The target is an Rhs family protein from Pectobacteriaceae, possibly a single domain of it.

Target sequence: MLGGENNYAYAPNPITWIDPLGLAKCPTITRGANGEIASARATVSAADLKTGTAVNSSARDAIKAIGLLGDDAGHIPGKVLGGQGGKGNLFPQLSKINRGDYRMFEKSVRDYISQHGAVDIEWTFKYANGGLRPTGVQYDVYQNGTKILGDFFRNI

Starting minibinder sequence: MPLTPAQRRRRYRAQLRLARAARRRAGSPTPRAVRLFFLRLARRYARAARRGLPPSPADEEDFREDEEQERQ

Co-folded model of the target and the binder:
């Protein structure tokens, strides 16, 4: 399934040529053996704020197909942090978390970036045995190598 | 355009939730500058809610975007 089509469309240019000054404007994704998102990393600066995009319909459909009934297609870095609404930046997320604590956390991160500059963010996704839908996400924010904020968002 | 009564109630509740979340984060082990940042943020949201004032233009943009996101 994923080997031919996904690799042909997306894999050849993952990172270095999106922005010659450094990291991609999308998160760098590490996937597990079953294609599930294992971790993501991004640097978010003030310039990235206000550049996010809404979830597009085809990406929403693809993500919700592997989610639970009623899930949102949630952004990994949120729209308020410049997160894009394409499939590569989405995961199936409990709607109450996506529209609640996760969103509120990210508004705090956005406000921090506006006042204190860029941060590096690491998301670590947790799964049940053999699952393809995250059961939780550890969201860790660093500045200059120091963890300044973090939280765990249950997805069950 | 003026907010409807339902919109005003949602803004009030959202501001209270944002204040509580920021206060909780100020209590975490963090550098002092980060702690002070979250205390100031918590006070801003709580003040707006308590006074019943319309949200600032920046805060209103956030609430409008939140409502747009929920429709999708």

All structures and binding effects described here are computed, not measured.

## Mutant 1

The starting design is the first baseline. Its Pro31, in a loop, only grazes the target's Thr146. What does p.Pro31Glu do?

Result: The mutation is predicted to destabilize the complex, and no reliable binding pose emerges. So faint a contact hardly explains the loss; proline's rigidity may help shape the loop.

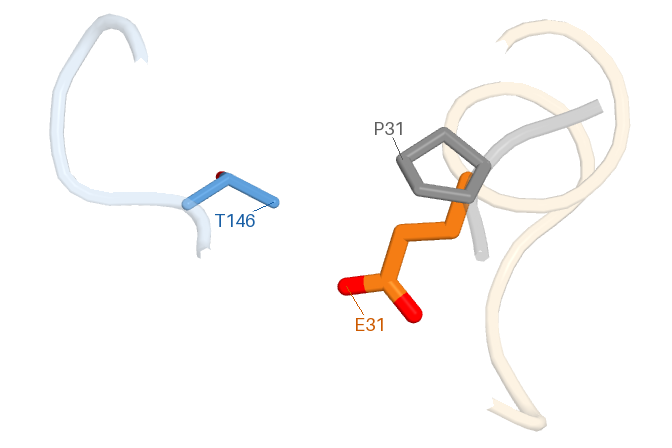
The site of p.Pro31Glu with target Thr146, showing the old side chain in gray, the new one in orange and target residues in blue. Dashes in these pictures mark polar contacts in a single prediction; the text counts only contacts that most of the models share.

## Mutant 2

The binder's C-terminal Gln72 brushes target Arg60. How does p.Gln72Arg compare?

Result: The calculation finds essentially no difference. The arginine forms a salt bridge with the target's Asp72 but also approaches its Arg60 and Arg99, so attraction and repulsion may cancel.

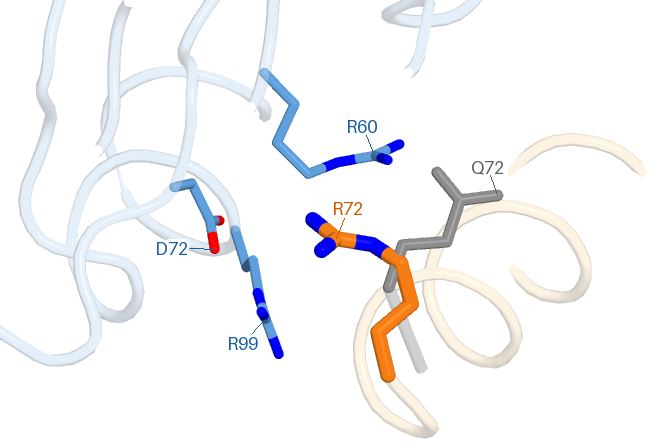
Target Arg60, Asp72 and Arg99 around p.Gln72Arg, with the old binder superimposed on the new pose.

## Mutant 3

Asp66, in binder helix 3, lies against target Arg103 and forms salt bridges with it and Lys107. What follows from p.Asp66Tyr?

Result: The mutant comes out far behind in the prediction, with its placement uncertain. A bulky, neutral ring probably cannot replace a carboxylate facing this positive patch.

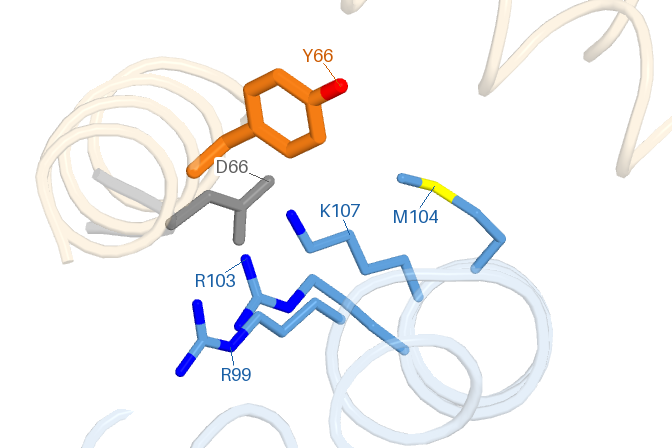
The site of p.Asp66Tyr with target Arg99, Arg103, Met104 and Lys107.

## Mutant 4

Phe38, in binder helix 2, rests on target Ser108 and Leu149. What is the effect of p.Phe38Ser?

Result: The calculation strongly disfavors it and yields no dependable pose. A small, polar serine would likely leave a gap where the ring meets the target's helix and strand.

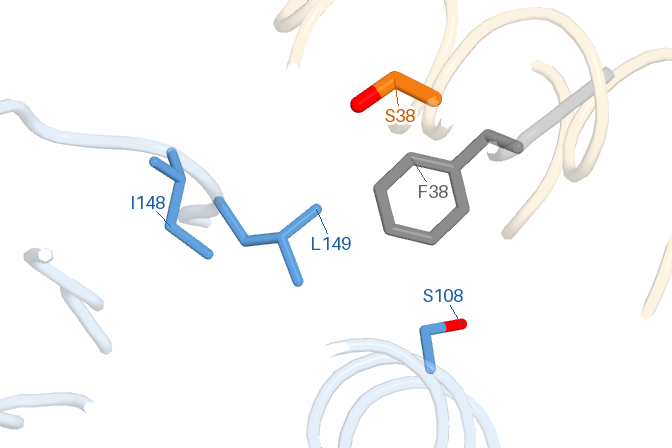
The site of p.Phe38Ser with target Ser108, Ile148 and Leu149.

## Mutant 5

The mutation p.Phe38Val puts a branched, hydrophobic side chain in place of the same binder ring beside target Ser108 and Leu149. How does it fare?

Result: It is predicted to destabilize the complex severely, again without a trustworthy pose. Hydrophobicity alone appears insufficient. Valine is much shorter than phenylalanine and also less suited to a helix.

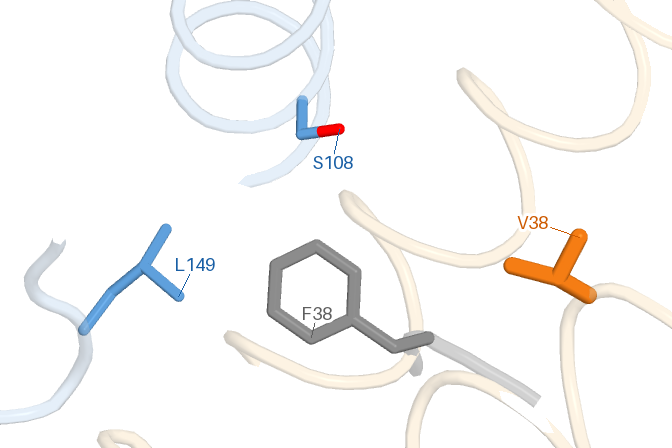
Target Ser108 and Leu149 around p.Phe38Val, with the mutant superimposed on the earlier design's pose.

## Mutant 6

Phe63, in binder helix 3, has no lasting contact with the target. What happens with p.Phe63Leu?

Result: This mutant comes out far ahead in the prediction and becomes the baseline. Leu63 makes no stable target contact either. Elsewhere, binder Arg17 gains a hydrogen bond to the backbone of target Arg99, binder Gln69 settles against that same residue, and binder Arg25 reaches target Ser108. The effect seems indirect, perhaps arising from how the binder's own helices fit together.

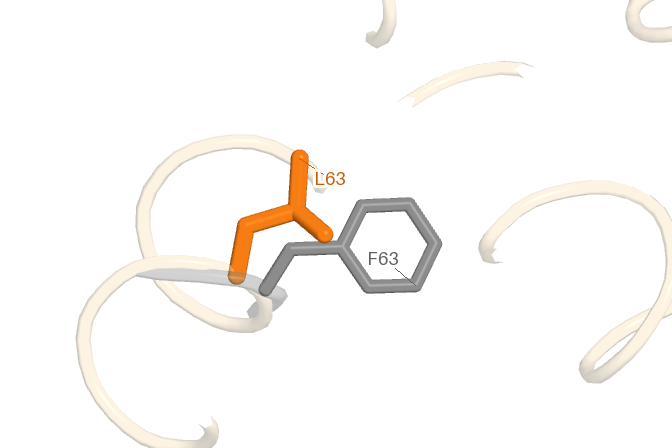
The site of p.Phe63Leu, with no target residue near enough to draw.

## Mutant 7

Arg25, in binder helix 1, lies against target Phe105, Ser108 and Leu149 and forms a salt bridge with Asp151. Where does p.Arg25Ile stand against the new baseline?

Result: It is disfavored by the calculation and is not kept. Isoleucine retains target Phe105 and Leu149 but gives up Ser108 and the salt bridge. Binder Pro31 gains contact with target Ile148, while binder Arg24 loses its bridge to target Asp101, and binder Arg17 and Gln69 lose their new contacts with target Arg99. In this background, the losses may outweigh the added hydrophobic character.

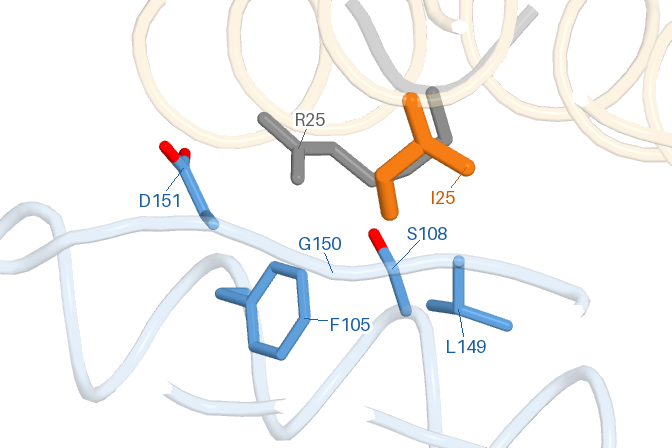
The site of p.Arg25Ile with target Phe105, Ser108, Leu149, Gly150 and Asp151.

## Mutant 8

Arg17, also in binder helix 1, rests on target Met104 and hydrogen-bonds to the backbone of Arg99. What does p.Arg17Trp bring?

Result: A large destabilization is predicted, and the binder cannot be placed reliably. A rigid indole probably cannot copy arginine's combination of a flexible stem and a charged, hydrogen-bonding tip.

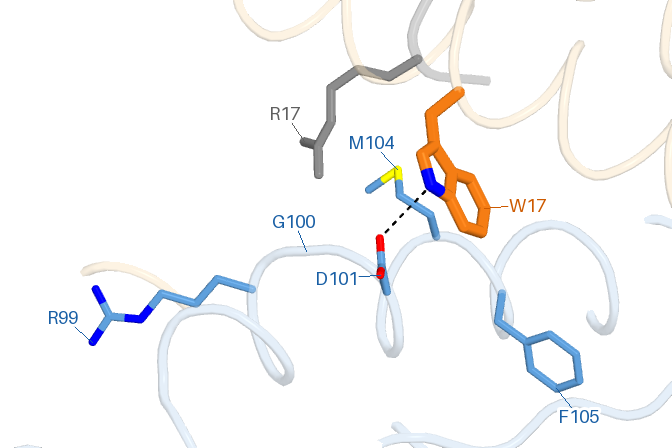
The site of p.Arg17Trp with target Arg99, Gly100, Asp101, Met104 and Phe105.

## Mutant 9

Ala58, in binder helix 3, makes no consistent contact with the target. How does p.Ala58Glu perform?

Result: The mutation is predicted to stabilize the complex and joins p.Phe63Leu in the baseline. Glu58 only skims target Lys50, Val80 and Arg110, but its neighbors rearrange. Binder Asp59 gains a salt bridge with target Lys107, while binder Asp62 loses its bridge to target Arg110 and moves against Arg103. Extra negative charge plausibly suits this basic surface even without close contact.

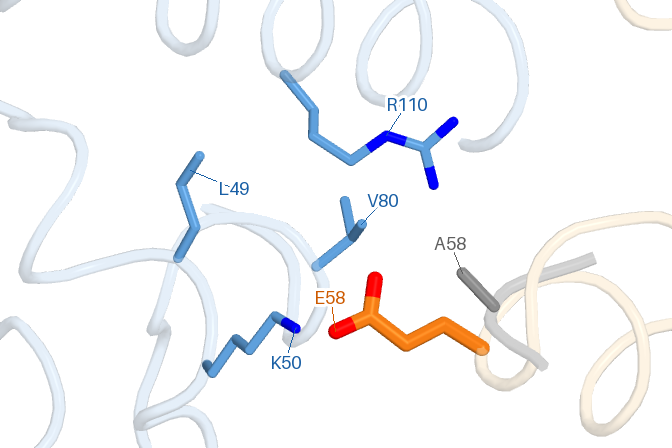
Target Leu49, Lys50, Val80 and Arg110 around p.Ala58Glu, with the old binder superimposed on the new pose.

## Mutant 10

Binder Asp62, in helix 3, now touches target Arg103 and forms a salt bridge with Lys107. What comes of p.Asp62Trp?

Result: The mutant comes out behind in the prediction. Tryptophan spreads over target Arg103, Met104 and Lys107, with a backbone hydrogen bond to Arg103, but the salt bridge is gone. Binder Asp59 also ends up near the like-charged target Asp111. Broader packing apparently does not make up for poorer charge matching.

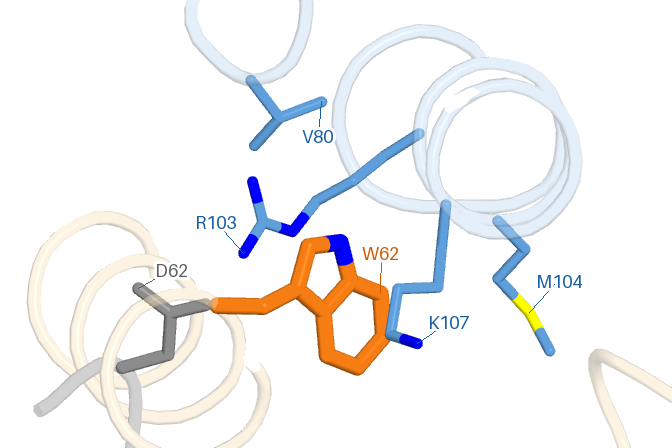
Target Val80, Arg103, Met104 and Lys107 around p.Asp62Trp, with the old binder superimposed on the new pose.

## Mutant 11

In the baseline carrying Glu58 and Leu63, binder Arg25 still touches target Phe105, Ser108 and Leu149 and pairs with Asp151. What does p.Arg25Ile do here?

Result: It is favored by the calculation and is carried forward. Ile25 again touches target Phe105 and Leu149, and binder Arg24 again loses target Asp101. This time, however, binder Arg17 trades its backbone hydrogen bond for a salt bridge with Asp101 and contact with target Gly100, and binder Tyr45 hydrogen-bonds to target Arg110.

Only Glu58 distinguishes this design from mutant 7. The value of isoleucine therefore seems to depend on whether the surrounding polar contacts can reorganize.

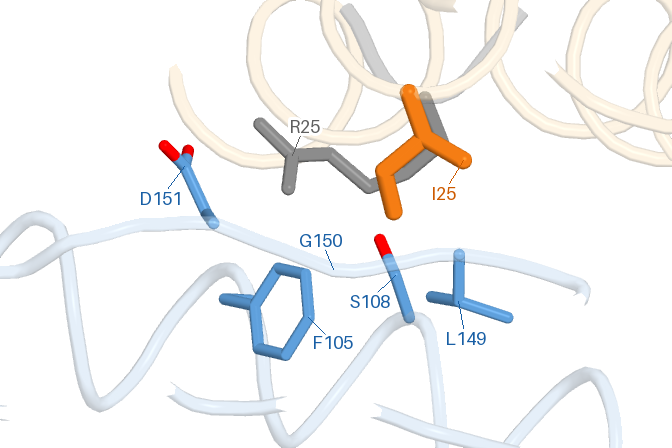
The site of p.Arg25Ile in the Glu58 background, with target Phe105, Ser108, Leu149, Gly150 and Asp151.

## Mutant 12

Val34, in binder helix 2, sits against target Tyr112 and Ile148. What is the outcome of p.Val34Asp?

Result: The prediction puts it far behind. Asp34 holds no lasting target contact and the binder shifts. Its Asp66 gains a salt bridge with target Arg99, but its Arg17 loses target Gly100 and Asp101. Burying a carboxylate on a hydrophobic patch is costly, which likely drives the movement.

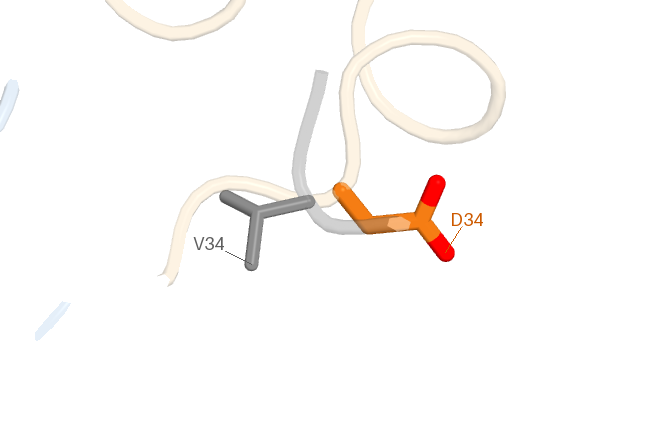
The site of p.Val34Asp, with the old binder superimposed on the new pose and no target residue near enough to draw.

## Mutant 13

Binder Phe38 now contacts target Tyr112 as well as Ser108 and Leu149. How does p.Phe38Leu compare?

Result: Leucine is heavily disfavored by the calculation. It keeps only target Leu149. Binder Val34 and Leu41 pick up contacts nearby, but binder Arg17 and Tyr45 lose their polar links to target Asp101 and Arg110. Even a sizable aliphatic side chain seems unable to span the site as the flat ring does.

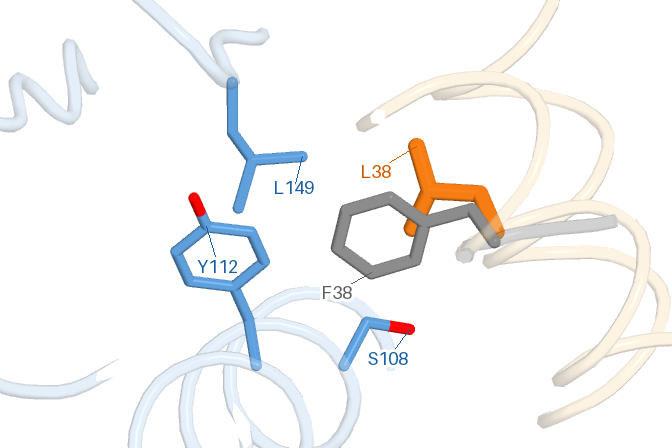
The site of p.Phe38Leu with target Ser108, Tyr112 and Leu149.

## Mutant 14

Gln69, in binder helix 3, hydrogen-bonds to target Arg99. What does p.Gln69Trp change?

Result: The complex is predicted to be greatly destabilized. Tryptophan lies against target Asn98, Arg99 and Arg103 but loses the hydrogen bond. Binder Asp66, Asp59 and Tyr45 also lose contacts with target Arg99, Lys107 and Arg110, respectively. The bulky ring may disturb the polar network along this edge.

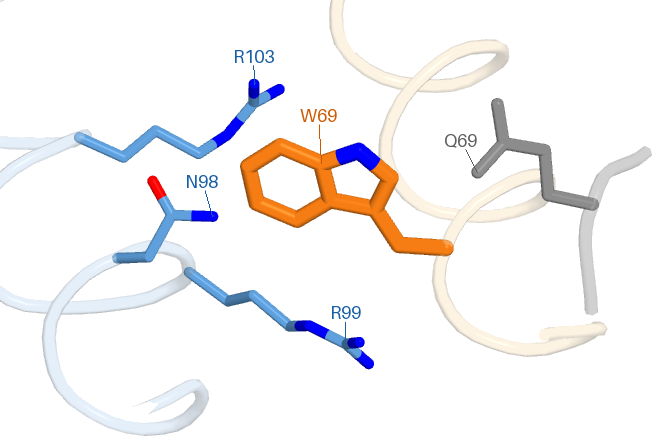
Target Asn98, Arg99 and Arg103 around p.Gln69Trp, with the old binder superimposed on the new pose.

## Mutant 15

Binder Arg17 now rests on target Gly100 and Met104 and forms a salt bridge with Asp101. What results from p.Arg17Gly?

Result: This mutant falls far behind in the prediction. Glycine keeps just a trace of contact with target Met104 and may also loosen helix 1. Since both glycine and tryptophan fare poorly, the position probably relies on arginine's reach and polar tip.

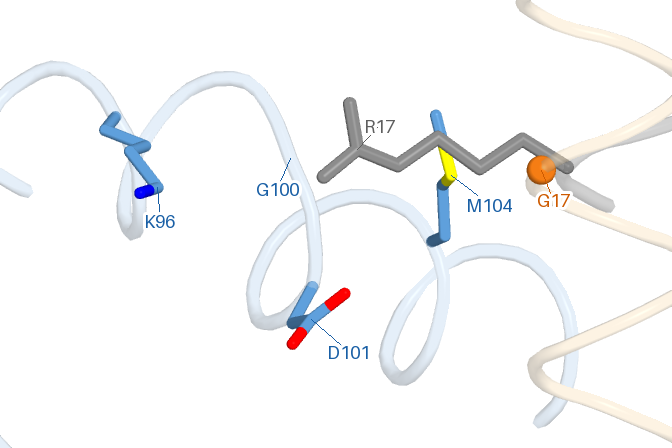
The site of p.Arg17Gly with target Lys96, Gly100, Asp101 and Met104.

## Mutant 16

Binder Phe38 spans target Ser108, Tyr112 and Leu149 in the current baseline. How does p.Phe38Val fare in this setting?

Result: The calculation again strongly disfavors valine and finds no convincing pose. Together, the serine, valine and leucine mutants suggest that the site needs the ring's size and shape.

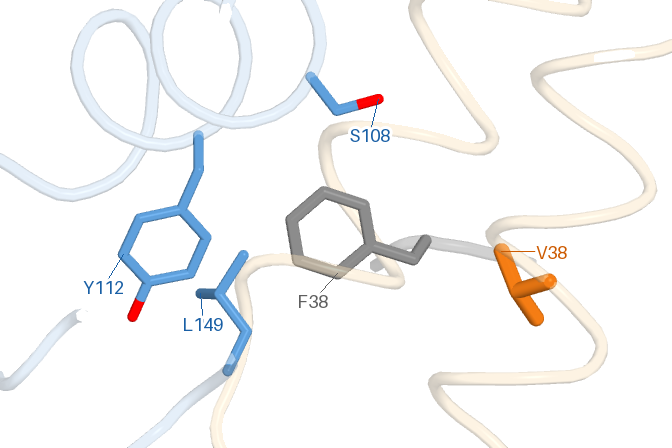
Target Ser108, Tyr112 and Leu149 around p.Phe38Val, with the mutant superimposed on the earlier design's pose.

## Mutant 17

Binder Ile25 rests on target Phe105 and Leu149. What is the effect of p.Ile25Phe?

Result: It is predicted to destabilize the complex substantially. The ring keeps those contacts and adds target Ser108, but the pose shifts, separating binder Arg17, Pro31 and Tyr45 from target Gly100, Ile148 and Arg110, respectively. A site that accommodates flexible arginine or compact isoleucine may be too tight for a rigid ring.

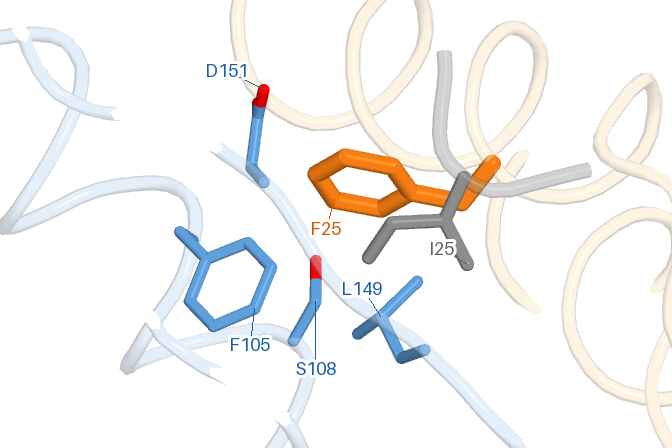
The site of p.Ile25Phe with target Phe105, Ser108, Leu149 and Asp151.

## What the predictions favor

The best design is mutant 11, carrying p.Arg25Ile/p.Ala58Glu/p.Phe63Leu. It comes out far ahead of the start in the prediction, with a confidently modelled interface.

Final sequence: MPLTPAQRRRRYRAQLRLARAARRIAGSPTPRAVRLFFLRLARRYARAARRGLPPSPEDEEDLREDEEQERQ

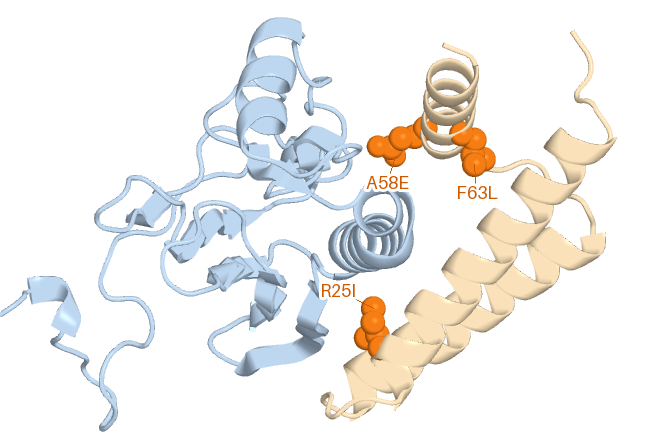
The final complex, with the target in pale blue, the binder in pale orange and side chains that differ from the start as orange spheres.

The predictions favor a closely fitted hydrophobic center. Binder Phe38 supplies a ring across target Ser108, Tyr112 and Leu149, and nonpolar Val34 covers target Tyr112 and Ile148. Compact Ile25 suits target Phe105 and Leu149, though it is favored only with Glu58 present. Binder Leu18, Phe37 and Leu41 add packing but were not varied.

Around that center, the predictions favor complementary charge. Binder Arg17 reaches across target Met104 to Asp101. In helix 3, acidic Glu58, Asp59, Asp62 and Asp66 face target Arg103, Lys107 and Arg110, while Gln69 hydrogen-bonds to target Arg99. Away from direct contact, leucine is preferred to phenylalanine at binder position 63.

The changes to avoid, by these calculations, are shrinking the binder's Phe38, putting an acid at 31 or 34, stripping the side chain from 17, and placing bulky aromatics at 17, 25, 62, 66 or 69.